The binder covers a patch of ribonuclease H made mostly of helices and loops, where aromatic side chains lie among polar and charged ones. The target is an enzyme that cuts the RNA strand of RNA–DNA hybrids, and the binder is a helical miniprotein of 68 residues.

Target sequence: MTQDLGVKKRITDEVVGPAVASSSSSSNIVYCDGCCFNNGFQNARAGIGIYWSYPNLSSVSERLSGKQTNQRAELVAACKALESASDHNLETIEIRTDSMYTINVVTNWINKWKRNEWKTSSGDEVKNKEDIVKLDHLNSQLRVKWTHIRSHAGDVGNEMADKLAKAGAQAEC

Starting binder sequence: QEVFMTEKEIFKAIKRMLRDAAARRGSYMEDDNLEGLTDHFMDQQGITAGNVDNLDDAVDRAVEDFLQ

Co-folded model of the target and the binder:
Amino acid sequence: MTQDLGVKKRITDEVVGPAVASSSSSSNIVYCDGCCFNNGFQNARAGIGIYWSYPNLSSVSERLSGKQTNQRAELVAACKALESASDHNLETIEIRTDSMYTINVVTNWINKWKRNEWKTSSGDEVKNKEDIVKLDHLNSQLRVKWTHIRSHAGDVGNEMADKLAKAGAQAEC
Amino acid sequence: QEVFMTEKEIFKAIKRMLRDAAARRGSYMEDDNLEGLTDHFMDQQGITAGNVDNLDDAVDRAVEDFLQ
């Protein structure tokens, strides 16, 4: 009904009031997805996709830089979504992803790794450490809700993010 | 014939057991996810190369605790 008052007013207007109070739940929603064609092979190509349900921020479709793996693509997609949220001074956001890996990393597993110099119990360095450190930093910048969605289960936002990630994987850098 | 199990070997065995348990429940987990879960279980259970006399027993304990 009067939905346009909450998010828009924080930066350019002095209105602080009831528009924020009238929208009490996860009104900022972004979908992120990573993909990697030929994952695990020399010719792997990965991409990231970001689709905003609300607010209506620009979609992202990019080739993954660096090592081309599926899980790096998932982590980097989440990073880019949180960067955009932070750059637009959002105080809260719901990130929807089909990556249980990303969710487990950022909400649980990272706690031990920060205490033990980023080593697993096998003594090896935690895979994807650089991306995970960045994600943790970005996750701390605002109030983030992490929501797992099933891939290919008909969620329109996830389908959009998937298409953007696939297009990104095919892009020339 | 004496066989010493390293932490890496125990890690790999537990990771395989977790993969099999997930597969029996219709779930396939990618390798990076399985590594994180394995690391979490070994930490939670205190499983290390130095306190395992029987690999099967240590793996069974870790799986039981995971499924609770």

The structures and binding changes described here are a computer model's predictions, not experimental observations. Each step makes one mutation in the working design, the best binder so far, and compares the result with it.

## Leucine at position 30

The binder's Glu30 sits in a loop and hydrogen bonds to the target's Asn70 and Gln71. Is predicted binding diminished in the Glu30Leu variant?

Yes, it is diminished, and the mutation is dropped. The model finds no reliable placement for this variant. Leucine's side chain cannot form hydrogen bonds, so it is probably a poor partner for these target amides.

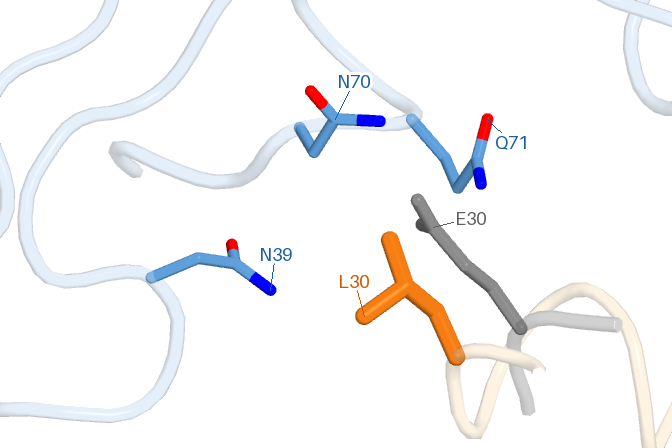
Glu30Leu near the target's Asn39, Asn70 and Gln71, with the old side chain in gray, the new one in orange and target residues in blue. These views use one predicted model apiece and draw its polar contacts as dashes; the description keeps to bonds found in a majority of the models.

## Methionine at position 11

Phe11, in the binder's first helix, rests against the target's Ser122. Should we expect Phe11Met to boost binding?

No, expect a steep decline, with no convincing bound arrangement. Methionine is hydrophobic too, but a flexible chain may be unable to replace a broad, rigid ring lying against the target's loop. Phe11 stays.

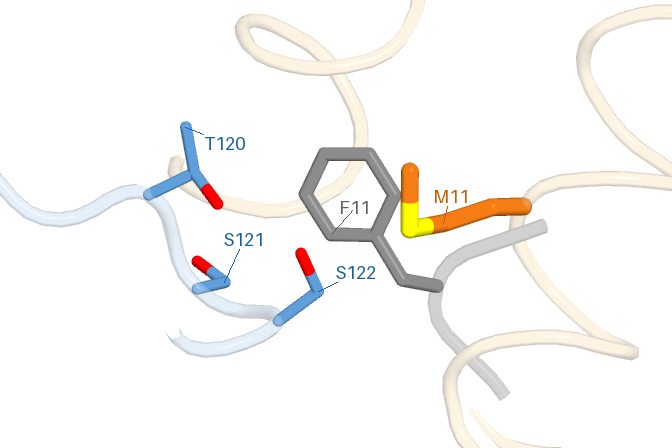
Phe11Met beside the target's Thr120, Ser121 and Ser122.

## Glutamine at position 11

Phe11Gln puts a polar amide in place of that same ring against the target's Ser122. Is it expected to increase affinity?

No, a large decrease is expected, and the docking is again uncertain. Since polar and nonpolar replacements both fare badly, the ring's shape is probably what counts, and it is kept.

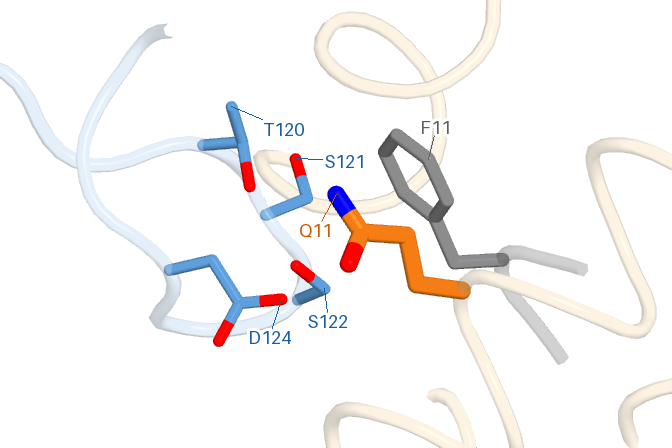
Phe11Gln, laid onto the earlier design's pose, with the target's Thr120, Ser121, Ser122 and Asp124.

## Arginine at position 8

Lys8, also in the binder's first helix, forms a salt bridge with the target's Asp124. Is Lys8Arg likely to strengthen binding?

Yes, the prediction improves, and Arg8 joins the working design. It keeps the salt bridge, packs against the target's Ser122 and hydrogen bonds to that residue's backbone. Arginine's wide guanidinium group probably helps by offering extra hydrogen bond donors with the same positive charge.

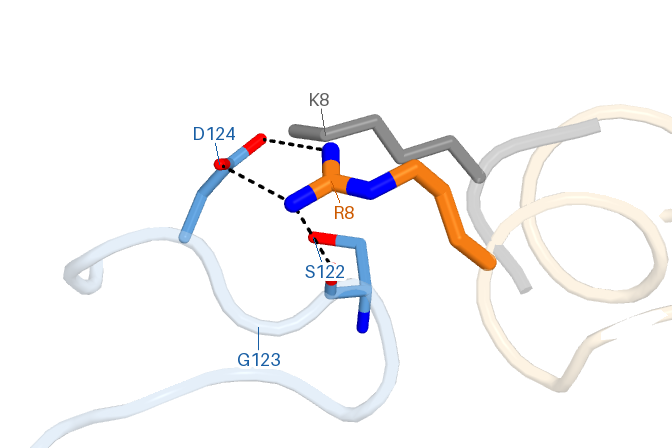
Lys8Arg with the target's Ser122, Gly123 and Asp124.

## Aspartate at position 35

Glu35, in the binder's second helix, lies against the target's Lys127. Does Glu35Asp sacrifice predicted binding strength?

No, strength is roughly preserved, but without a gain Glu35 stays. Asp35 forms a salt bridge with Lys127, while the binder's Asp31 loses its own and the binder's Lys15 comes near that like charge. The binder's Glu30 also loses its hydrogen bond to the target's Gln71, and its Asp39 stops packing on the target's Lys112. The gain and the losses seem to cancel.

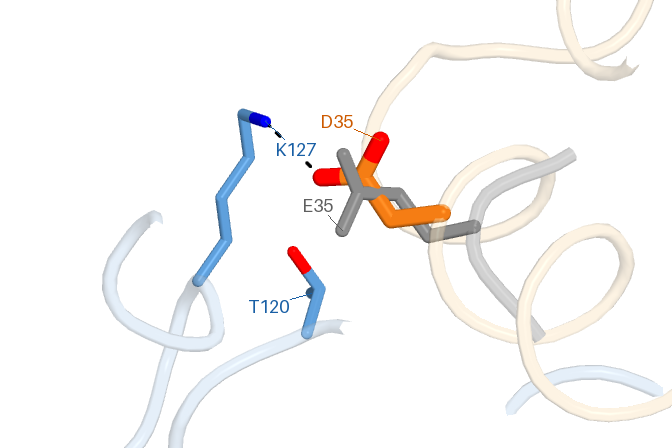
Glu35Asp, with the old binder laid onto the new pose, near the target's Thr120 and Lys127.

## Threonine at position 30

In the working design, the binder's Glu30 packs against the target's Asn70 and hydrogen bonds to Gln71. Is Glu30Thr predicted to be beneficial, detrimental or neutral?

Strongly detrimental, with no dependable pose, so Glu30 remains. Threonine can hydrogen bond, but it is short and uncharged. Together with the leucine result, this suggests that the site wants glutamate's reach or its carboxylate.

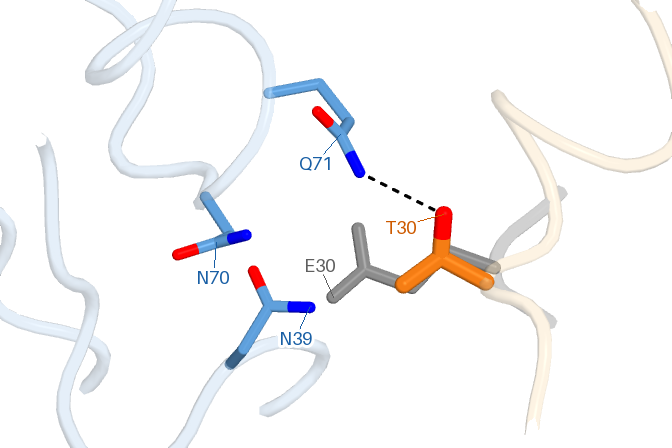
Glu30Thr with the target's Asn39, Asn70 and Gln71.

## Glutamate at position 31

Asp31, early in the binder's second helix, makes a salt bridge with the target's Lys127. Is modelled binding diminished in the Asp31Glu variant?

Yes, and Asp31 is retained. Glu31 only grazes the lysine. The charge is unchanged, so the extra methylene probably carries the carboxylate out of position.

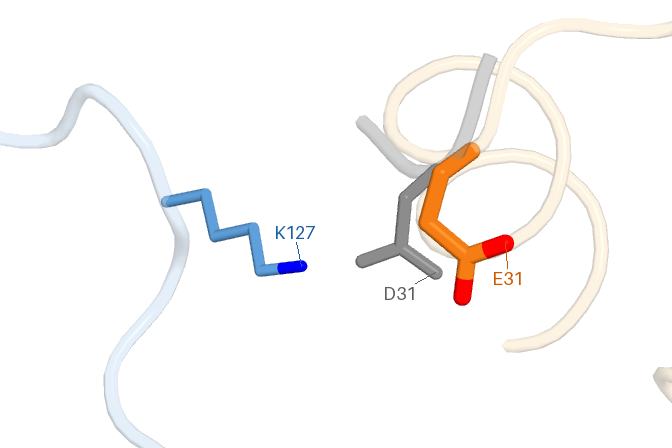
Asp31Glu beside the target's Lys127.

## Tryptophan at position 66

Phe66, in the binder's third helix, packs against the target's Met100 and Trp109. Should we expect Phe66Trp to boost binding?

No, expect a decline, which leaves Phe66 in place. Tryptophan keeps those contacts and reaches the target's Tyr101 as well. However, the binder's Arg8 loses its hydrogen bond to the target's Ser122 backbone, and the binder's Asp39 no longer packs on the target's Lys112. The larger ring may shift the binder enough to loosen distant contacts.

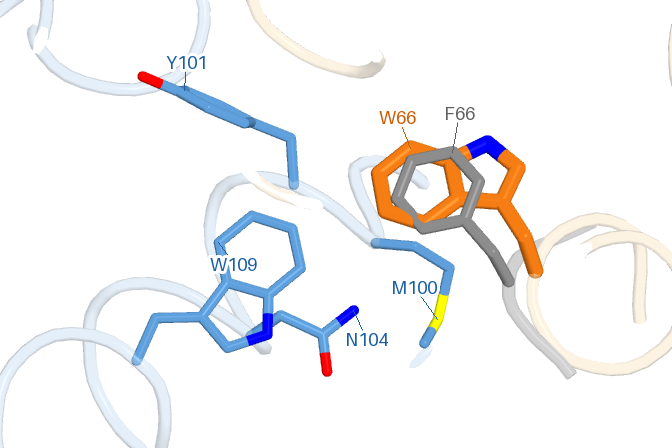
Phe66Trp among the target's Met100, Tyr101, Asn104 and Trp109.

## Alanine at position 35

Glu35Ala trims the binder side chain lying against the target's Lys127 to a methyl group. Is it expected to increase affinity?

No, a large decrease is expected, and the model cannot settle on a complex. Aspartate is tolerated here, so the acid group probably matters more than the exact length. Glu35 is kept.

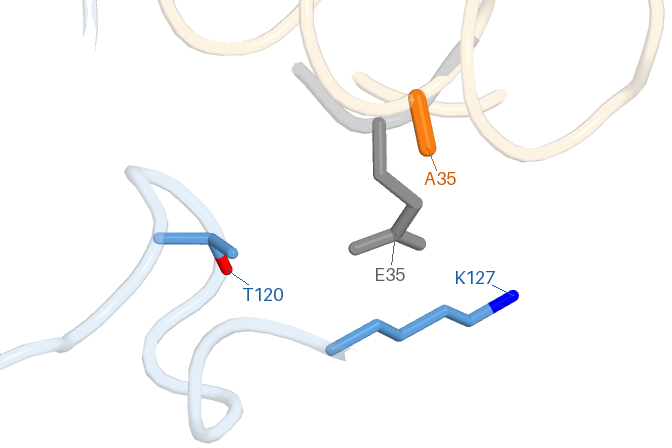
Glu35Ala near the target's Thr120 and Lys127.

## Asparagine at position 39

Asp39, in the binder's second helix, forms a salt bridge with the target's Lys112 and packs against it and Thr120. It also hydrogen bonds to Trp113 and to both the side chain and backbone of Ser121. Is Asp39Asn likely to strengthen binding?

No, it probably weakens binding greatly, and Asp39 stays. No trustworthy pose emerges. Asparagine is nearly the same size, but it lacks the charge and swaps an acceptor oxygen for a donor group, which likely breaks up this network.

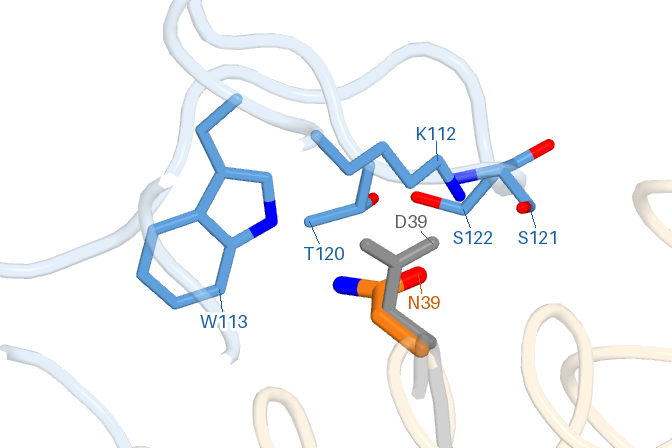
Asp39Asn, laid onto the earlier design's pose, with the target's Lys112, Trp113, Thr120, Ser121 and Ser122.

## Serine at position 33

Asn33, in the binder's second helix, hydrogen bonds to the target's Gln71 and packs against Tyr101. Does Asn33Ser sacrifice predicted binding strength?

No, strength improves greatly, and Ser33 enters the working design. Serine keeps the bond to Gln71 but leaves Tyr101, which the binder's Phe66 now touches. The smaller residue may let these aromatic rings meet, a benefit that apparently outweighs the loss of the hydrogen bond between the binder's Glu30 and Gln71.

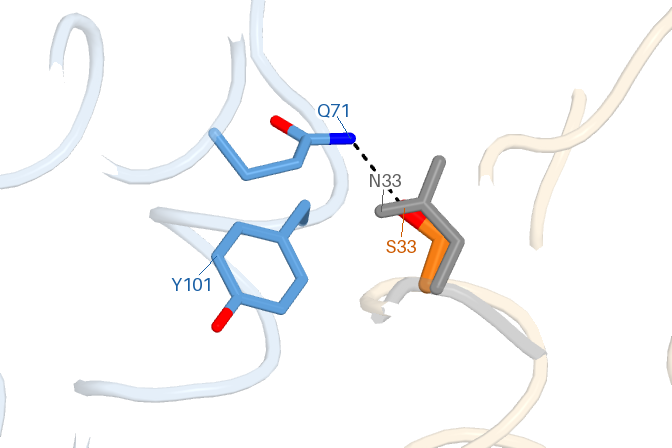
Asn33Ser with the target's Gln71 and Tyr101.

## Glutamine at position 7

Glu7, in the binder's first helix, just brushes the target's Ser121. Is Glu7Gln predicted to be beneficial, detrimental or neutral?

About neutral, so the working design is unchanged. Glutamine makes the same faint contact, which suggests that the negative charge contributes little here.

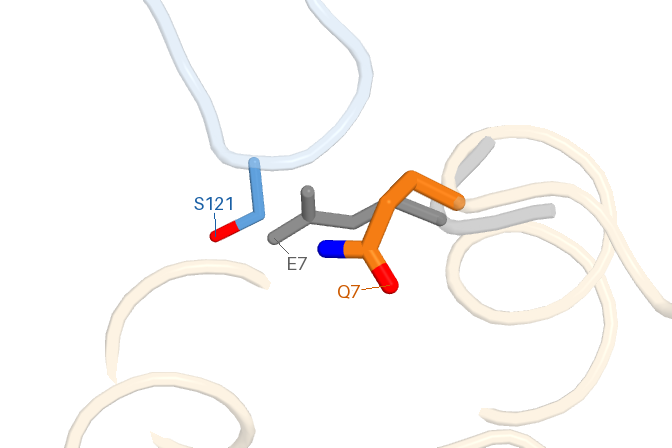
Glu7Gln beside the target's Ser121.

## Alanine at position 56

Asp56, in the binder's third helix, has no lasting contact with the target. Is computed binding diminished in the Asp56Ala variant?

Yes, sharply, and the mutation is set aside. Alanine makes no steady contact either, though the binder's Phe66 stops packing against the target's Asn104. The contacts do not explain so large a drop. Asp56 may support the binder's own structure.

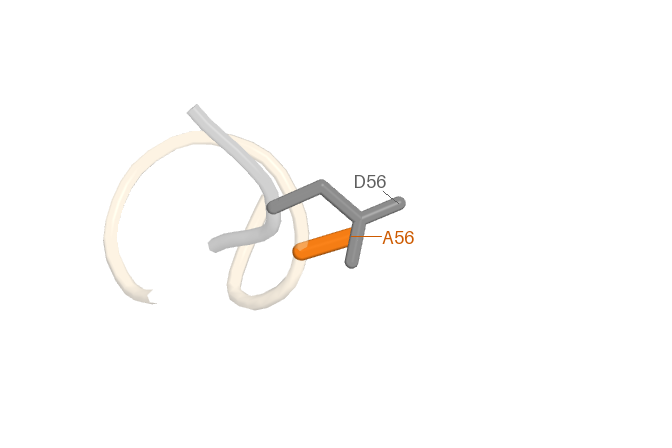
Asp56Ala, with no target residue close enough to be drawn.

## Valine at position 40

His40, in the binder's second helix, packs against the target's Trp109. Should we expect His40Val to boost binding?

No, expect a decline, so His40 stays. Valine still touches Trp109, and the binder's Glu30 and Glu35 gain a hydrogen bond to the target's Gln71 and a salt bridge to its Lys127, respectively. The binder's Phe11, though, loses the target's Thr120. The contacts give no clear explanation, but a flat ring may suit tryptophan better, and branched valine is less comfortable in a helix.

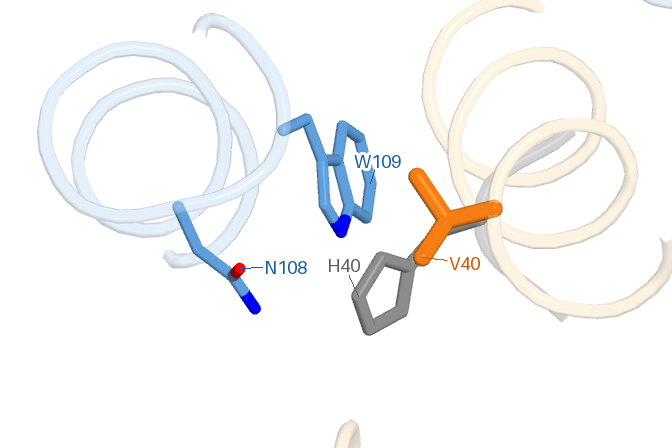
His40Val with the target's Asn108 and Trp109.

## Lysine at position 36

Gly36, in the binder's second helix, makes only glancing contact with the target's Trp109 and Trp113. Is Gly36Lys expected to increase affinity?

No, a large decrease is expected, with no credible docking, and glycine is retained. Having no side chain probably lets the helix lie close to the tryptophans. Lysine would crowd that space and bring a positive charge near the target's Lys127.

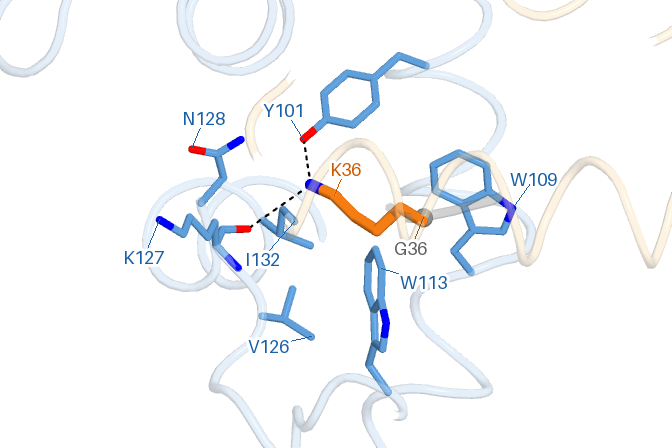
Gly36Lys among target residues including Tyr101, Trp109, Trp113 and Lys127.

## Threonine at position 51

Asn51 lies in a binder loop and makes no steady contact with the target. Is Asn51Thr likely to strengthen binding?

Yes, the prediction improves, and Thr51 is carried forward. Threonine also stays clear of the target, while the binder's Arg8 picks up packing against the target's Ser122. Any effect is presumably indirect, and the contacts do not reveal its route.

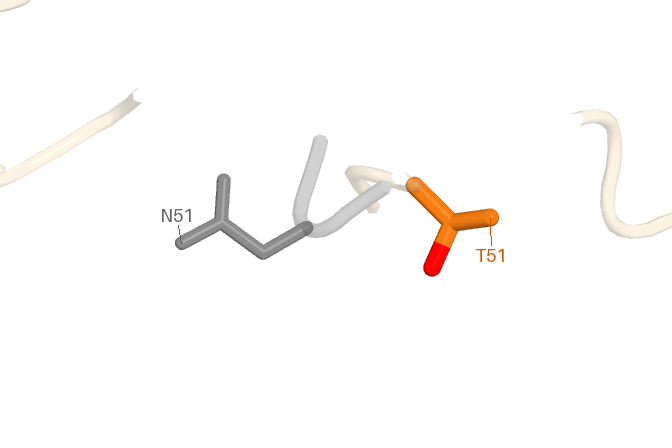
Asn51Thr, with no target residue near enough to be shown.

## Alanine at position 39

The binder's Asp39 still engages the target's Lys112, Trp113, Thr120 and Ser121. Does Asp39Ala sacrifice predicted binding strength?

Yes, a great deal of it, and Asp39 is kept. The binder adopts a different pose, with Ala39 only skimming the target's Gln71 and Tyr101. Taken with the asparagine result, this suggests that the carboxylate anchors the binder's orientation.

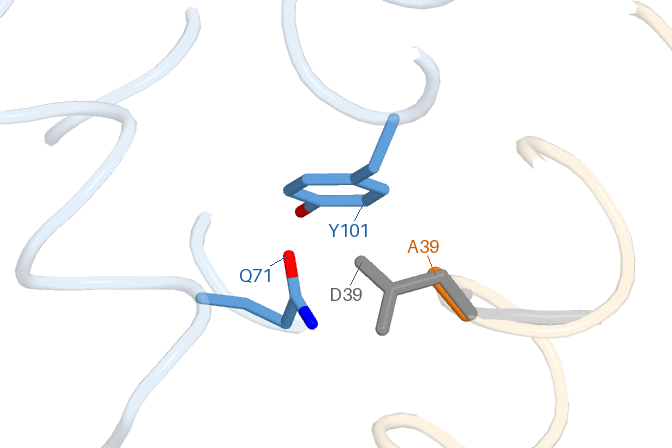
Asp39Ala, with the old binder laid onto the new pose, near the target's Gln71 and Tyr101.

## Leucine at position 42

Met42, in the binder's second helix, packs against the target's Ser121. Is Met42Leu predicted to be beneficial, detrimental or neutral?

Detrimental, so Met42 remains. Leucine hardly reaches Ser121, the binder's Phe11 stops packing on it, and the binder's Asp39 loses a hydrogen bond to it. The binder's Arg8 also stops packing on the target's Ser122. Methionine's longer, unbranched chain probably helps seat this whole target loop.

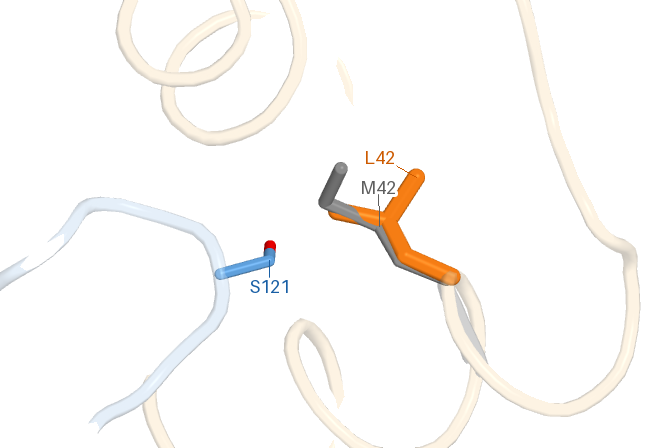
Met42Leu beside the target's Ser121.

## What this target wants

The best design combines Lys8Arg, Asn33Ser and Asn51Thr. It is predicted to bind far better than the starting binder, and its interface is modelled with confidence.

Final binder sequence: QEVFMTEREIFKAIKRMLRDAAARRGSYMEDDSLEGLTDHFMDQQGITAGTVDNLDDAVDRAVEDFLQ

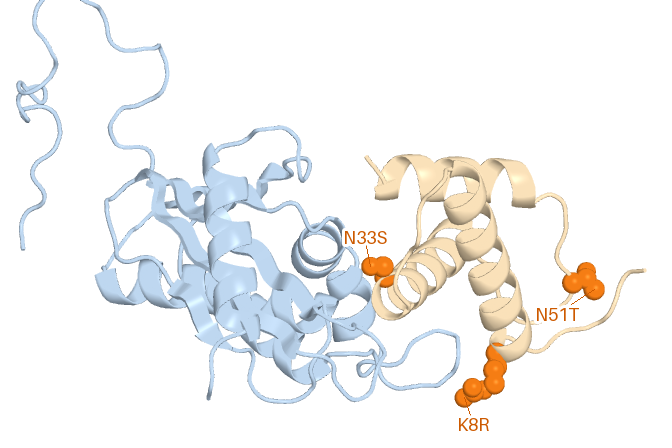
The whole final complex, with the target in pale blue, the binder in pale orange and the side chains that differ from the start as orange spheres.

The predictions favor precisely placed acids on the binder. Asp39 meets the target's Lys112, Trp113 and Ser121, and Glu30 meets its Asn70 and Gln71. The target's Lys127 is best served by aspartate at binder position 31 and either acid at 35.

Along the target's loop from Thr120 to Asp124, the model prefers arginine at binder position 8, phenylalanine at 11 and methionine at 42. Around the target's Tyr101 and Trp109, it favors a small hydrogen-bonding serine at binder position 33, glycine at 36, histidine at 40 and phenylalanine at 66. The binder's Asp32, Leu37 and Asp43 also touch the target, but are untested.

The predictions argue against removing the acids at binder positions 30, 35 and 39, replacing the ring at 11, or adding bulk at 36 or 66. They also favor Thr51 and Asp56, neither of which steadily touches the target, so even a binder residue away from the interface should not be assumed free to change.